# Fitting a nanobody to the ribonuclease P protein of Rickettsia peacockii

This site on the protein component of ribonuclease P from Rickettsia peacockii poses a mixed chemical problem. One helix presents tyrosine, histidine and leucine among charges of both signs, and a nearby loop puts a glutamate right beside an arginine. A binder has to cover the nonpolar surfaces while finding partners for any polar groups it takes out of water.

Target sequence: MSITSLKNQKEFELINKLGKKLHERYFILVIATKLPKIFLESKYNTFLGIKVSRKLSKKAVVRNKIKRRIRHLIRIIVSDSSFKAIKFAMIIIPRKGFEEINFSHLNYELSKVILRNM

Starting nanobody: EVQLVESGGRLVRTGGSLRLSCAASGFTVSTYDMGWFRQAPGKEREVVAAILPPKGYTWHADSVKGRFTISRDNAKNTVYLQMNSLKPEDTAVYYCAAAREGVTGWEDFEYWGQGTQVTVSS

Here is the predicted structure of the unmutated complex.
Amino acid sequence: MSITSLKNQKEFELINKLGKKLHERYFILVIATKLPKIFLESKYNTFLGIKVSRKLSKKAVVRNKIKRRIRHLIRIIVSDSSFKAIKFAMIIIPRKGFEEINFSHLNYELSKVILRNM
Amino acid sequence: EVQLVESGGRLVRTGGSLRLSCAASGFTVSTYDMGWFRQAPGKEREVVAAILPPKGYTWHADSVKGRFTISRDNAKNTVYLQMNSLKPEDTAVYYCAAAREGVTGWEDFEYWGQGTQVTVSS
């Protein structure tokens, strides 16, 4: 119940505009903690957008696999009780090497960046 | 001079408990990212748990969540790893590591202890 997707291009644009952009080795993260009313009224605490570039892979199957991996990972991360008190939205843009990083290490890197910027 | 000294590793039976300690000198543990890593023979070193400034947010790898707990004692400048319900797959050399605030990746931990061996027997 705590996580849902950004619904449309307008929501992506809004989070891009409001969010802090963080450039990491394996991903770019846009994170916003001061949210417009439409997000504050939602029953969800976390709003996730994922953008996988065609430059990362031209095959839709591969891009969709990356999206599923990201959704699973974020669900695990935000299930931690440390996130229950705060609503936030994010956009994750994977970079080259994202698929090759160990799941536990990626979990750590994402968790750390999110928490430091809340 | 920055130093990290691990202690507490030993042989324990499956289901047992163990507490590792990491005494730090040359810096204040509450201002650094502090982590426990482990490496089994022939395997990549992996992050097990971390405690992060300024709030002391803790993170635990899924493989140890609910069984291991990282903590720190600022008065003693020491970080701990409480390990419960130990399994043979937890057998590894455990390392304490530190990174300055602002370092963004697990690959960028700059200070490391010498390690302490944990062996979990059937």

All structures and binding effects here are predicted, and none has been measured. Numbering runs sequentially along each chain, without an antibody scheme.

In the starting model, binder V47, A50, W59, W106 and F109 gather around target Y108. Farther along the helix, binder D33 in CDR1 forms salt bridges with target K112 and R116. The binder's CDR3 reaches the loop, where its T104 hydrogen-bonds to target E24 and its E107 and D108 pair with target R25. Each variant is built on and compared with the working design, meaning the best so far. Mutations are always in the binder.

## A50→V + L52→Q + F109→W

What A50→V + L52→Q + F109→W does to predicted binding is weaken it severely. Binder A50 and F109 originally lie against target Y108, and binder L52 against target K112. The variant cannot be placed reliably, so its contacts are unknown. Larger side chains may crowd the tyrosine, or glutamine may suit the lysine's hydrocarbon stem less well than leucine does. The starting sequence remains the working design.

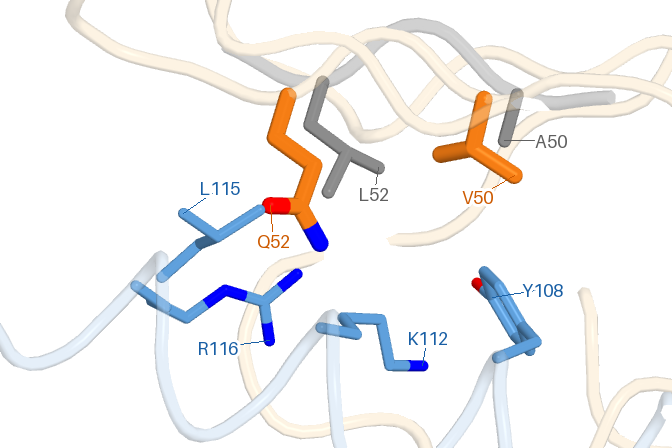
L52→Q and A50→V near target Y108, K112, L115 and R116, with old side chains in gray, new ones in orange and target residues in blue. In every panel, a dashed line is a polar contact in that particular model; the description keeps to bonds found in a majority of the models.

## K55→R + Y57→F

Honestly, the K55→R + Y57→F mutant looks like a wash in the prediction. In CDR2, binder K55 has no consistent partner, and arginine only grazes target L115. Phenylalanine at 57 rests on that leucine as tyrosine does, suggesting that the hydroxyl adds little here. Neither mutation is kept.

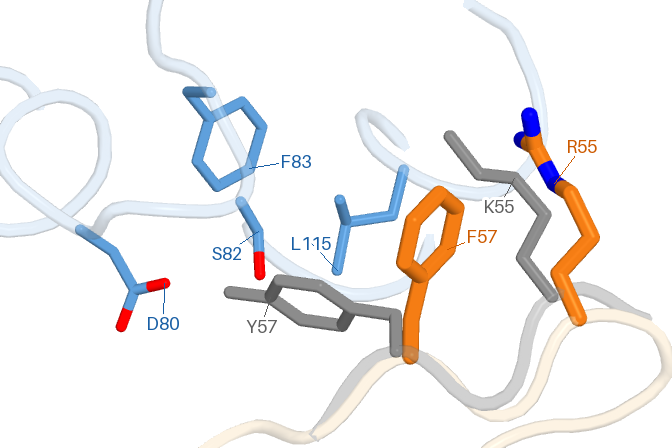
Y57→F and K55→R beside target D80, S82, F83 and L115.

## L52→D + W59→Q

With L52→D + W59→Q, computed binding goes down sharply, and the pair is dropped. Binder W59 normally hydrogen-bonds to target N107 and S111 and lies against target N107 and Y108, while binder L52 meets target K112. No dependable arrangement emerges for the variant. Aspartate near a lysine sounds attractive, but losing nonpolar surface from CDR2 plausibly costs more than a charge pair could repay.

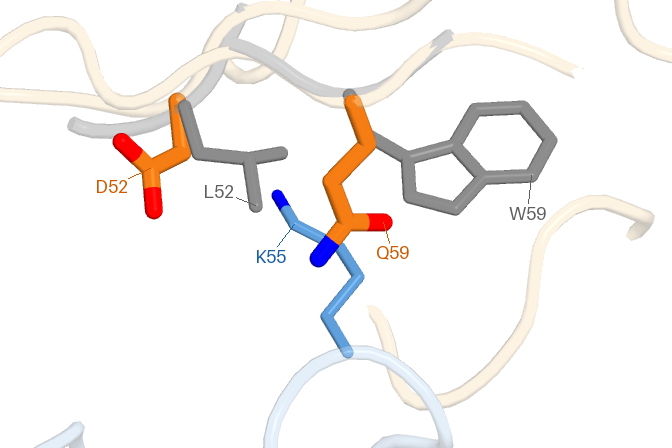
W59→Q and L52→D, with the old binder superimposed on the new pose and target K55 drawn.

## G105→S + W106→Y

If G105→S + W106→Y is introduced, the predicted verdict is no real change. In CDR3, glycine only skims target E109 and K112, whereas serine hydrogen-bonds to target R25 and E109. Tyrosine keeps the tryptophan's packing against target H105, Y108 and E109, reaches target I101 and hydrogen-bonds to the histidine. The added contacts bring no evident benefit, and the working design stands.

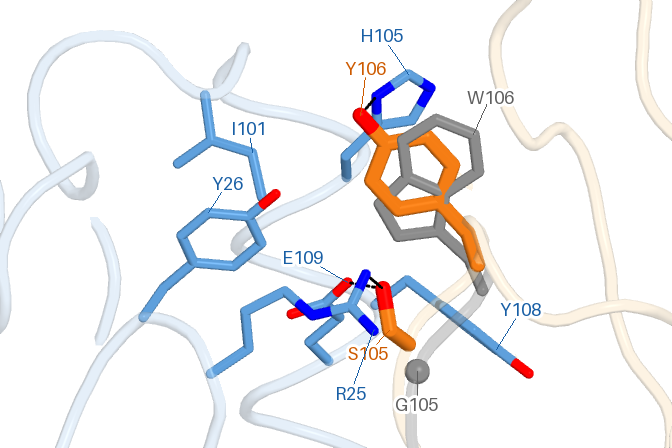
W106→Y and G105→S among target R25, Y26, I101, H105, Y108 and E109.

## T104→N + G105→Y + W106→T

What T104→N + G105→Y + W106→T does to modelled binding is leave it about as is. Asparagine preserves the hydrogen bond to target E24, the new tyrosine spreads over target R25, Y26, I101 and E109, and threonine at 106 still meets target H105 and Y108. Binder E107, however, loses its salt bridge to target R25 and its hydrogen bond to target Y26. Gains and losses may cancel, and nothing is carried forward.

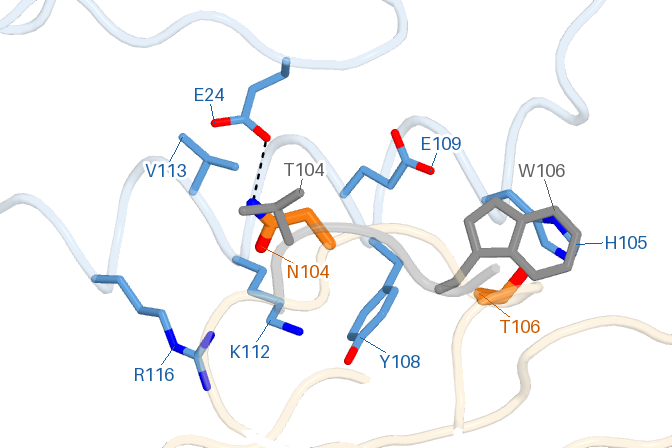
W106→T and T104→N with target E24, H105, Y108, E109 and V113 among the residues shown.

## G102→D + W106→Y

The G102→D + W106→Y mutant looks level with the working design in the model. Binder G102 brushes target R116, but aspartate finds no lasting partner despite its complementary charge. Tyrosine at 106 again hydrogen-bonds to target H105. Elsewhere, binder E101 gains a backbone hydrogen bond to target R116, while binder R45 and T104 lose their bonds to target H105 and E24, respectively. The variant is set aside.

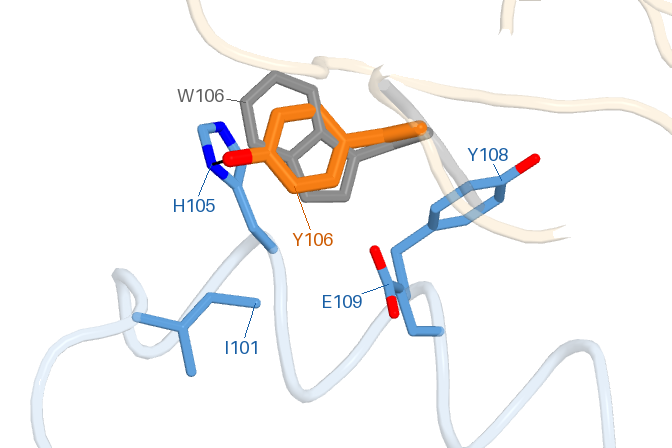
W106→Y against target I101, H105, Y108 and E109.

## Y57→F + W106→Y

Note on Y57→F + W106→Y: predicted binding stays put, and so does the working design. Phenylalanine holds the contact with target L115. Tyrosine at 106 now engages only target H105, and binder T104 lets go of target E24. New packing of binder W59 on target S111 and binder D62 on target I76 may compensate.

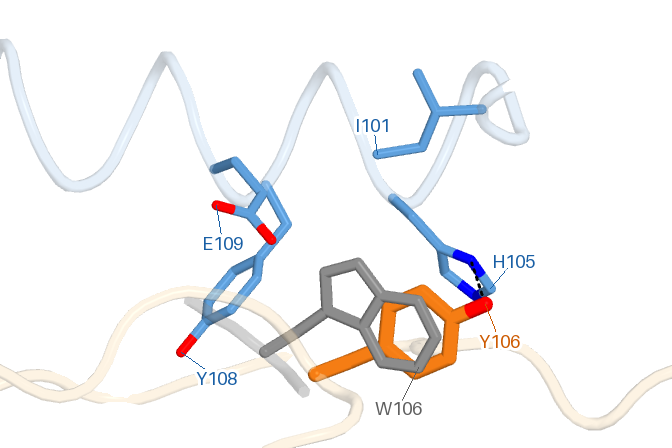
W106→Y with target I101, H105, Y108 and E109 around it.

## A50→W + Y57→V + V103→E

If A50→W + Y57→V + V103→E is introduced, the expected verdict is severe impairment. Beforehand, binder A50 touches target Y108, binder Y57 covers target L115, and binder V103 makes backbone hydrogen bonds to target K112 and R116. Afterward there is no trustworthy pose, and the variant is discarded. Both enlargements of position 50 accompany large losses, which suggests limited room, although neither is tested alone.

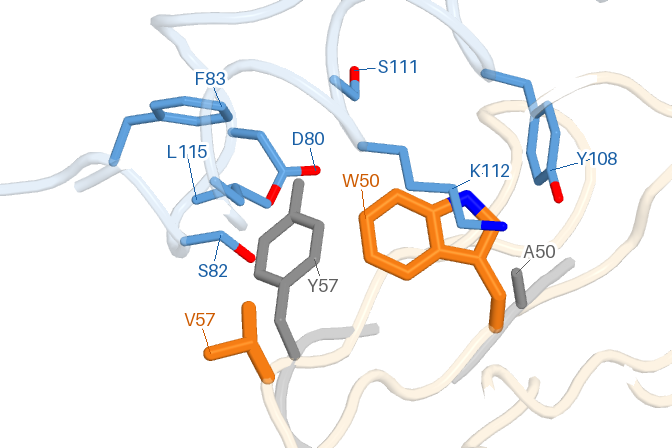
A50→W and Y57→V near target S82, F83, Y108, S111, K112 and L115.

## Y57→F + T104→D

Y57→F + T104→D leaves computed binding essentially where it is. Phenylalanine again sits on target L115. At 104, threonine's hydrogen bond to target E24 gives way to an aspartate salt bridge with target R25, but the new carboxylate also lies close to that glutamate. Attraction and repulsion probably offset each other, and the pair is not retained.

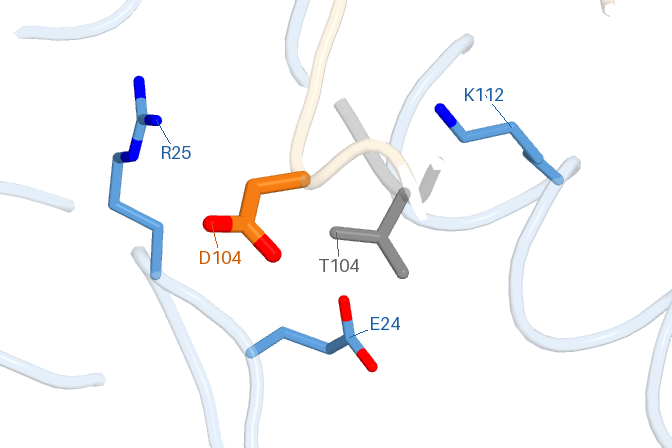
T104→D beside target E24, R25 and K112.

## Y57→L + W106→T

The Y57→L + W106→T mutant looks like a slight improvement in the prediction and becomes the working design. Leucine at 57 loses the contact with target L115. Threonine at 106, though much smaller than tryptophan, still fits against target H105 and Y108, hydrogen-bonds to the histidine and has a backbone hydrogen bond with target E109. A large ring seems unnecessary there, but the contacts do not clearly explain the gain.

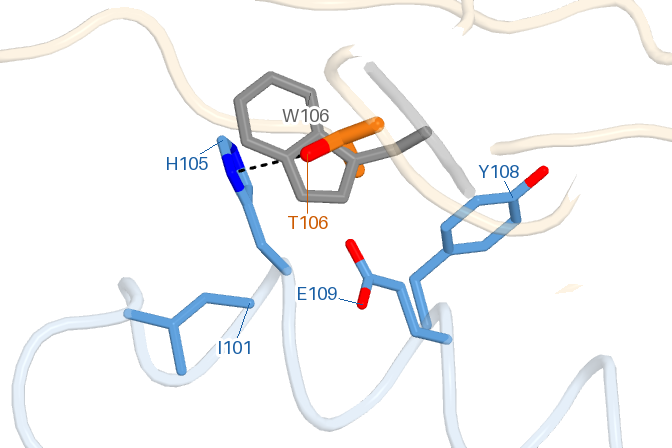
W106→T facing target I101, H105, Y108 and E109.

## T106→Y + F109→A

With T106→Y + F109→A, modelled binding holds roughly steady. Tyrosine keeps the threonine's partners and adds packing on target E109, while alanine gives up the phenylalanine's contact with target Y108. Binder T104 also leaves target E24. Either the ring at binder 109 matters little or the new tyrosine makes up for it. Neither mutation is adopted.

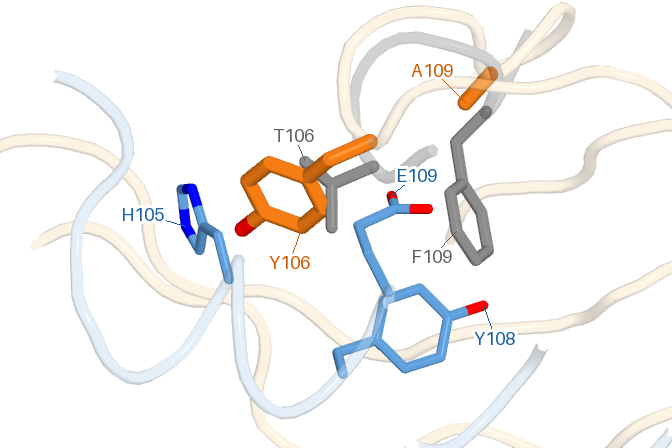
T106→Y and F109→A around target H105, Y108 and E109.

## L57→Y + G105→S

If L57→Y + G105→S is introduced, the predicted verdict is improvement, and both are carried forward. The restored tyrosine at 57 just reaches target K84, where leucine has no regular partner. Serine at 105 turns a glancing contact with target E109 into a hydrogen bond, and binder T104 settles against the same glutamate.

That hydroxyl is a plausible contributor. However, serine gives no net gain when paired with tyrosine at 106, so its value may depend on its neighbour, and the reversion at 57 may also count.

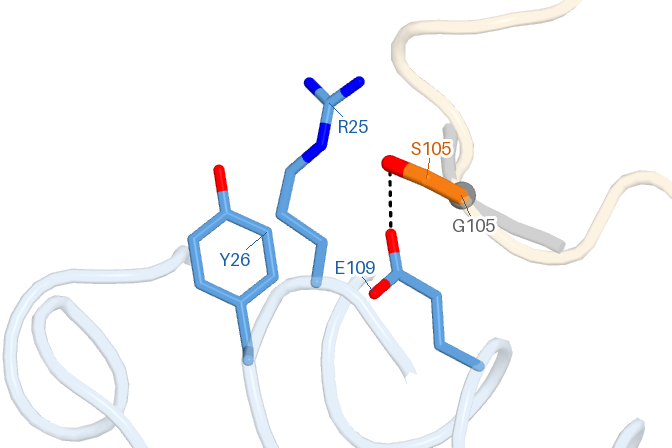
G105→S near target R25, Y26 and E109.

## T106→W + E107→R

What T106→W + E107→R does to expected binding is leave it much the same. Tryptophan retains target H105 but lacks the threonine's contacts with target Y108 and E109. The charge reversal at 107 removes the interactions with target R25 and Y26, salt bridge included. Binder D33 gains packing on target K112, yet the contacts hardly explain why so much loss is tolerated. The working design is unchanged.

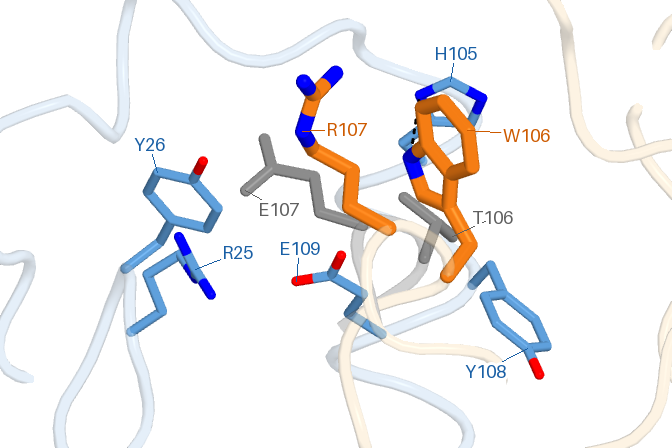
T106→W and E107→R with target R25, Y26, H105, Y108 and E109.

## V103→P + T104→D

Honestly, the V103→P + T104→D mutant looks like a step backward in the model, and it is dropped. Proline loses the valine's backbone hydrogen bond to target K112. Aspartate picks up such a bond but surrenders the threonine's contacts with target E24, E109 and V113, and binder T106 separates from target H105. Proline may restrict the loop's shape, and aspartate may be uncomfortable near the glutamates, though it is tolerated in the Y57→F + T104→D variant.

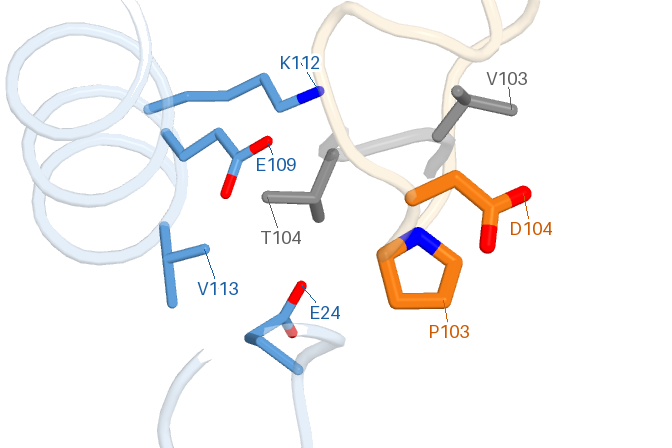
T104→D and V103→P among target E24, E109, K112 and V113.

## P54→I + G102→D + V103→T

Note on P54→I + G102→D + V103→T: predicted binding goes up, and all three enter the working design. In CDR2, proline makes no sustained contact, whereas isoleucine leans on target L115, a natural hydrophobic match. Aspartate at 102, like glycine, only brushes target R116. Threonine at 103 keeps the backbone hydrogen bond to target K112 and adds another to target R116.

Binder Y57 and W59 gain packing on target S82 and S104, respectively, while salt bridges from binder D33 to target R116 and binder K65 to target D80 disappear. Better packing may outweigh those losses, but no single mutation can be credited.

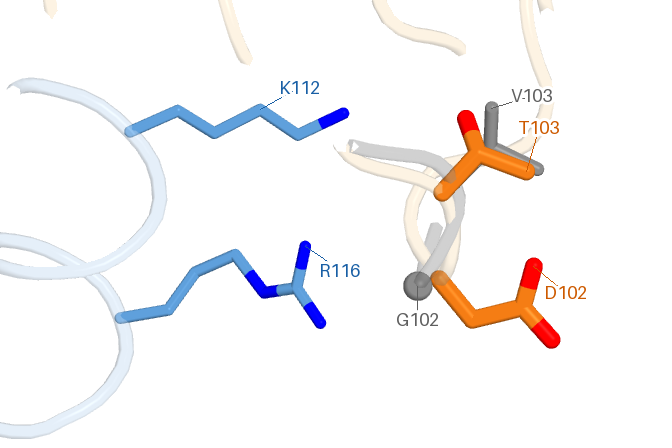
V103→T and G102→D beside target K112 and R116.

## The resulting design and what the target favors

The best design carries P54→I + G102→D + V103→T + G105→S + W106→T. It is predicted to bind far better than the starting nanobody, with a confidently modelled interface.

Final sequence: EVQLVESGGRLVRTGGSLRLSCAASGFTVSTYDMGWFRQAPGKEREVVAAILPIKGYTWHADSVKGRFTISRDNAKNTVYLQMNSLKPEDTAVYYCAAAREDTTSTEDFEYWGQGTQVTVSS

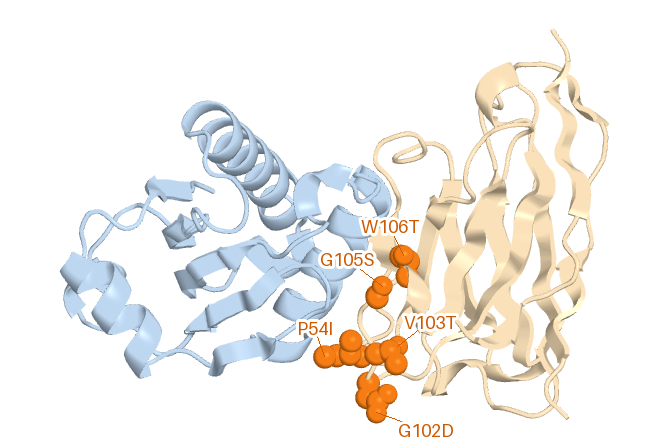
The whole final complex, with the target in pale blue, the binder in pale orange and side chains that differ from the start as orange spheres.

The predictions favor a nonpolar cover for the target helix. Binder A50, W59 and F109 surround target Y108, binder L52 lies along target K112, and binder I54 and Y57 meet target L115. That points to a small residue at 50, a broad aromatic at 59 and aliphatic side chains at 52 and 54, with more freedom at 57 and 109. An acid at binder 33 supplies the partner for target K112.

In CDR3, the predictions favor small hydroxyl-bearing residues from 103 to 106, which together hydrogen-bond through backbone and side chains to target E24, H105, E109, K112 and R116. Aromatics at binder 106 are tolerated without evident advantage, and the salt bridge from binder E107 to target R25 appears dispensable.

The changes to avoid, all inferred from combined mutations, are bulk at binder 50, polar replacements at 52 and 59, and proline at 103 alongside aspartate at 104.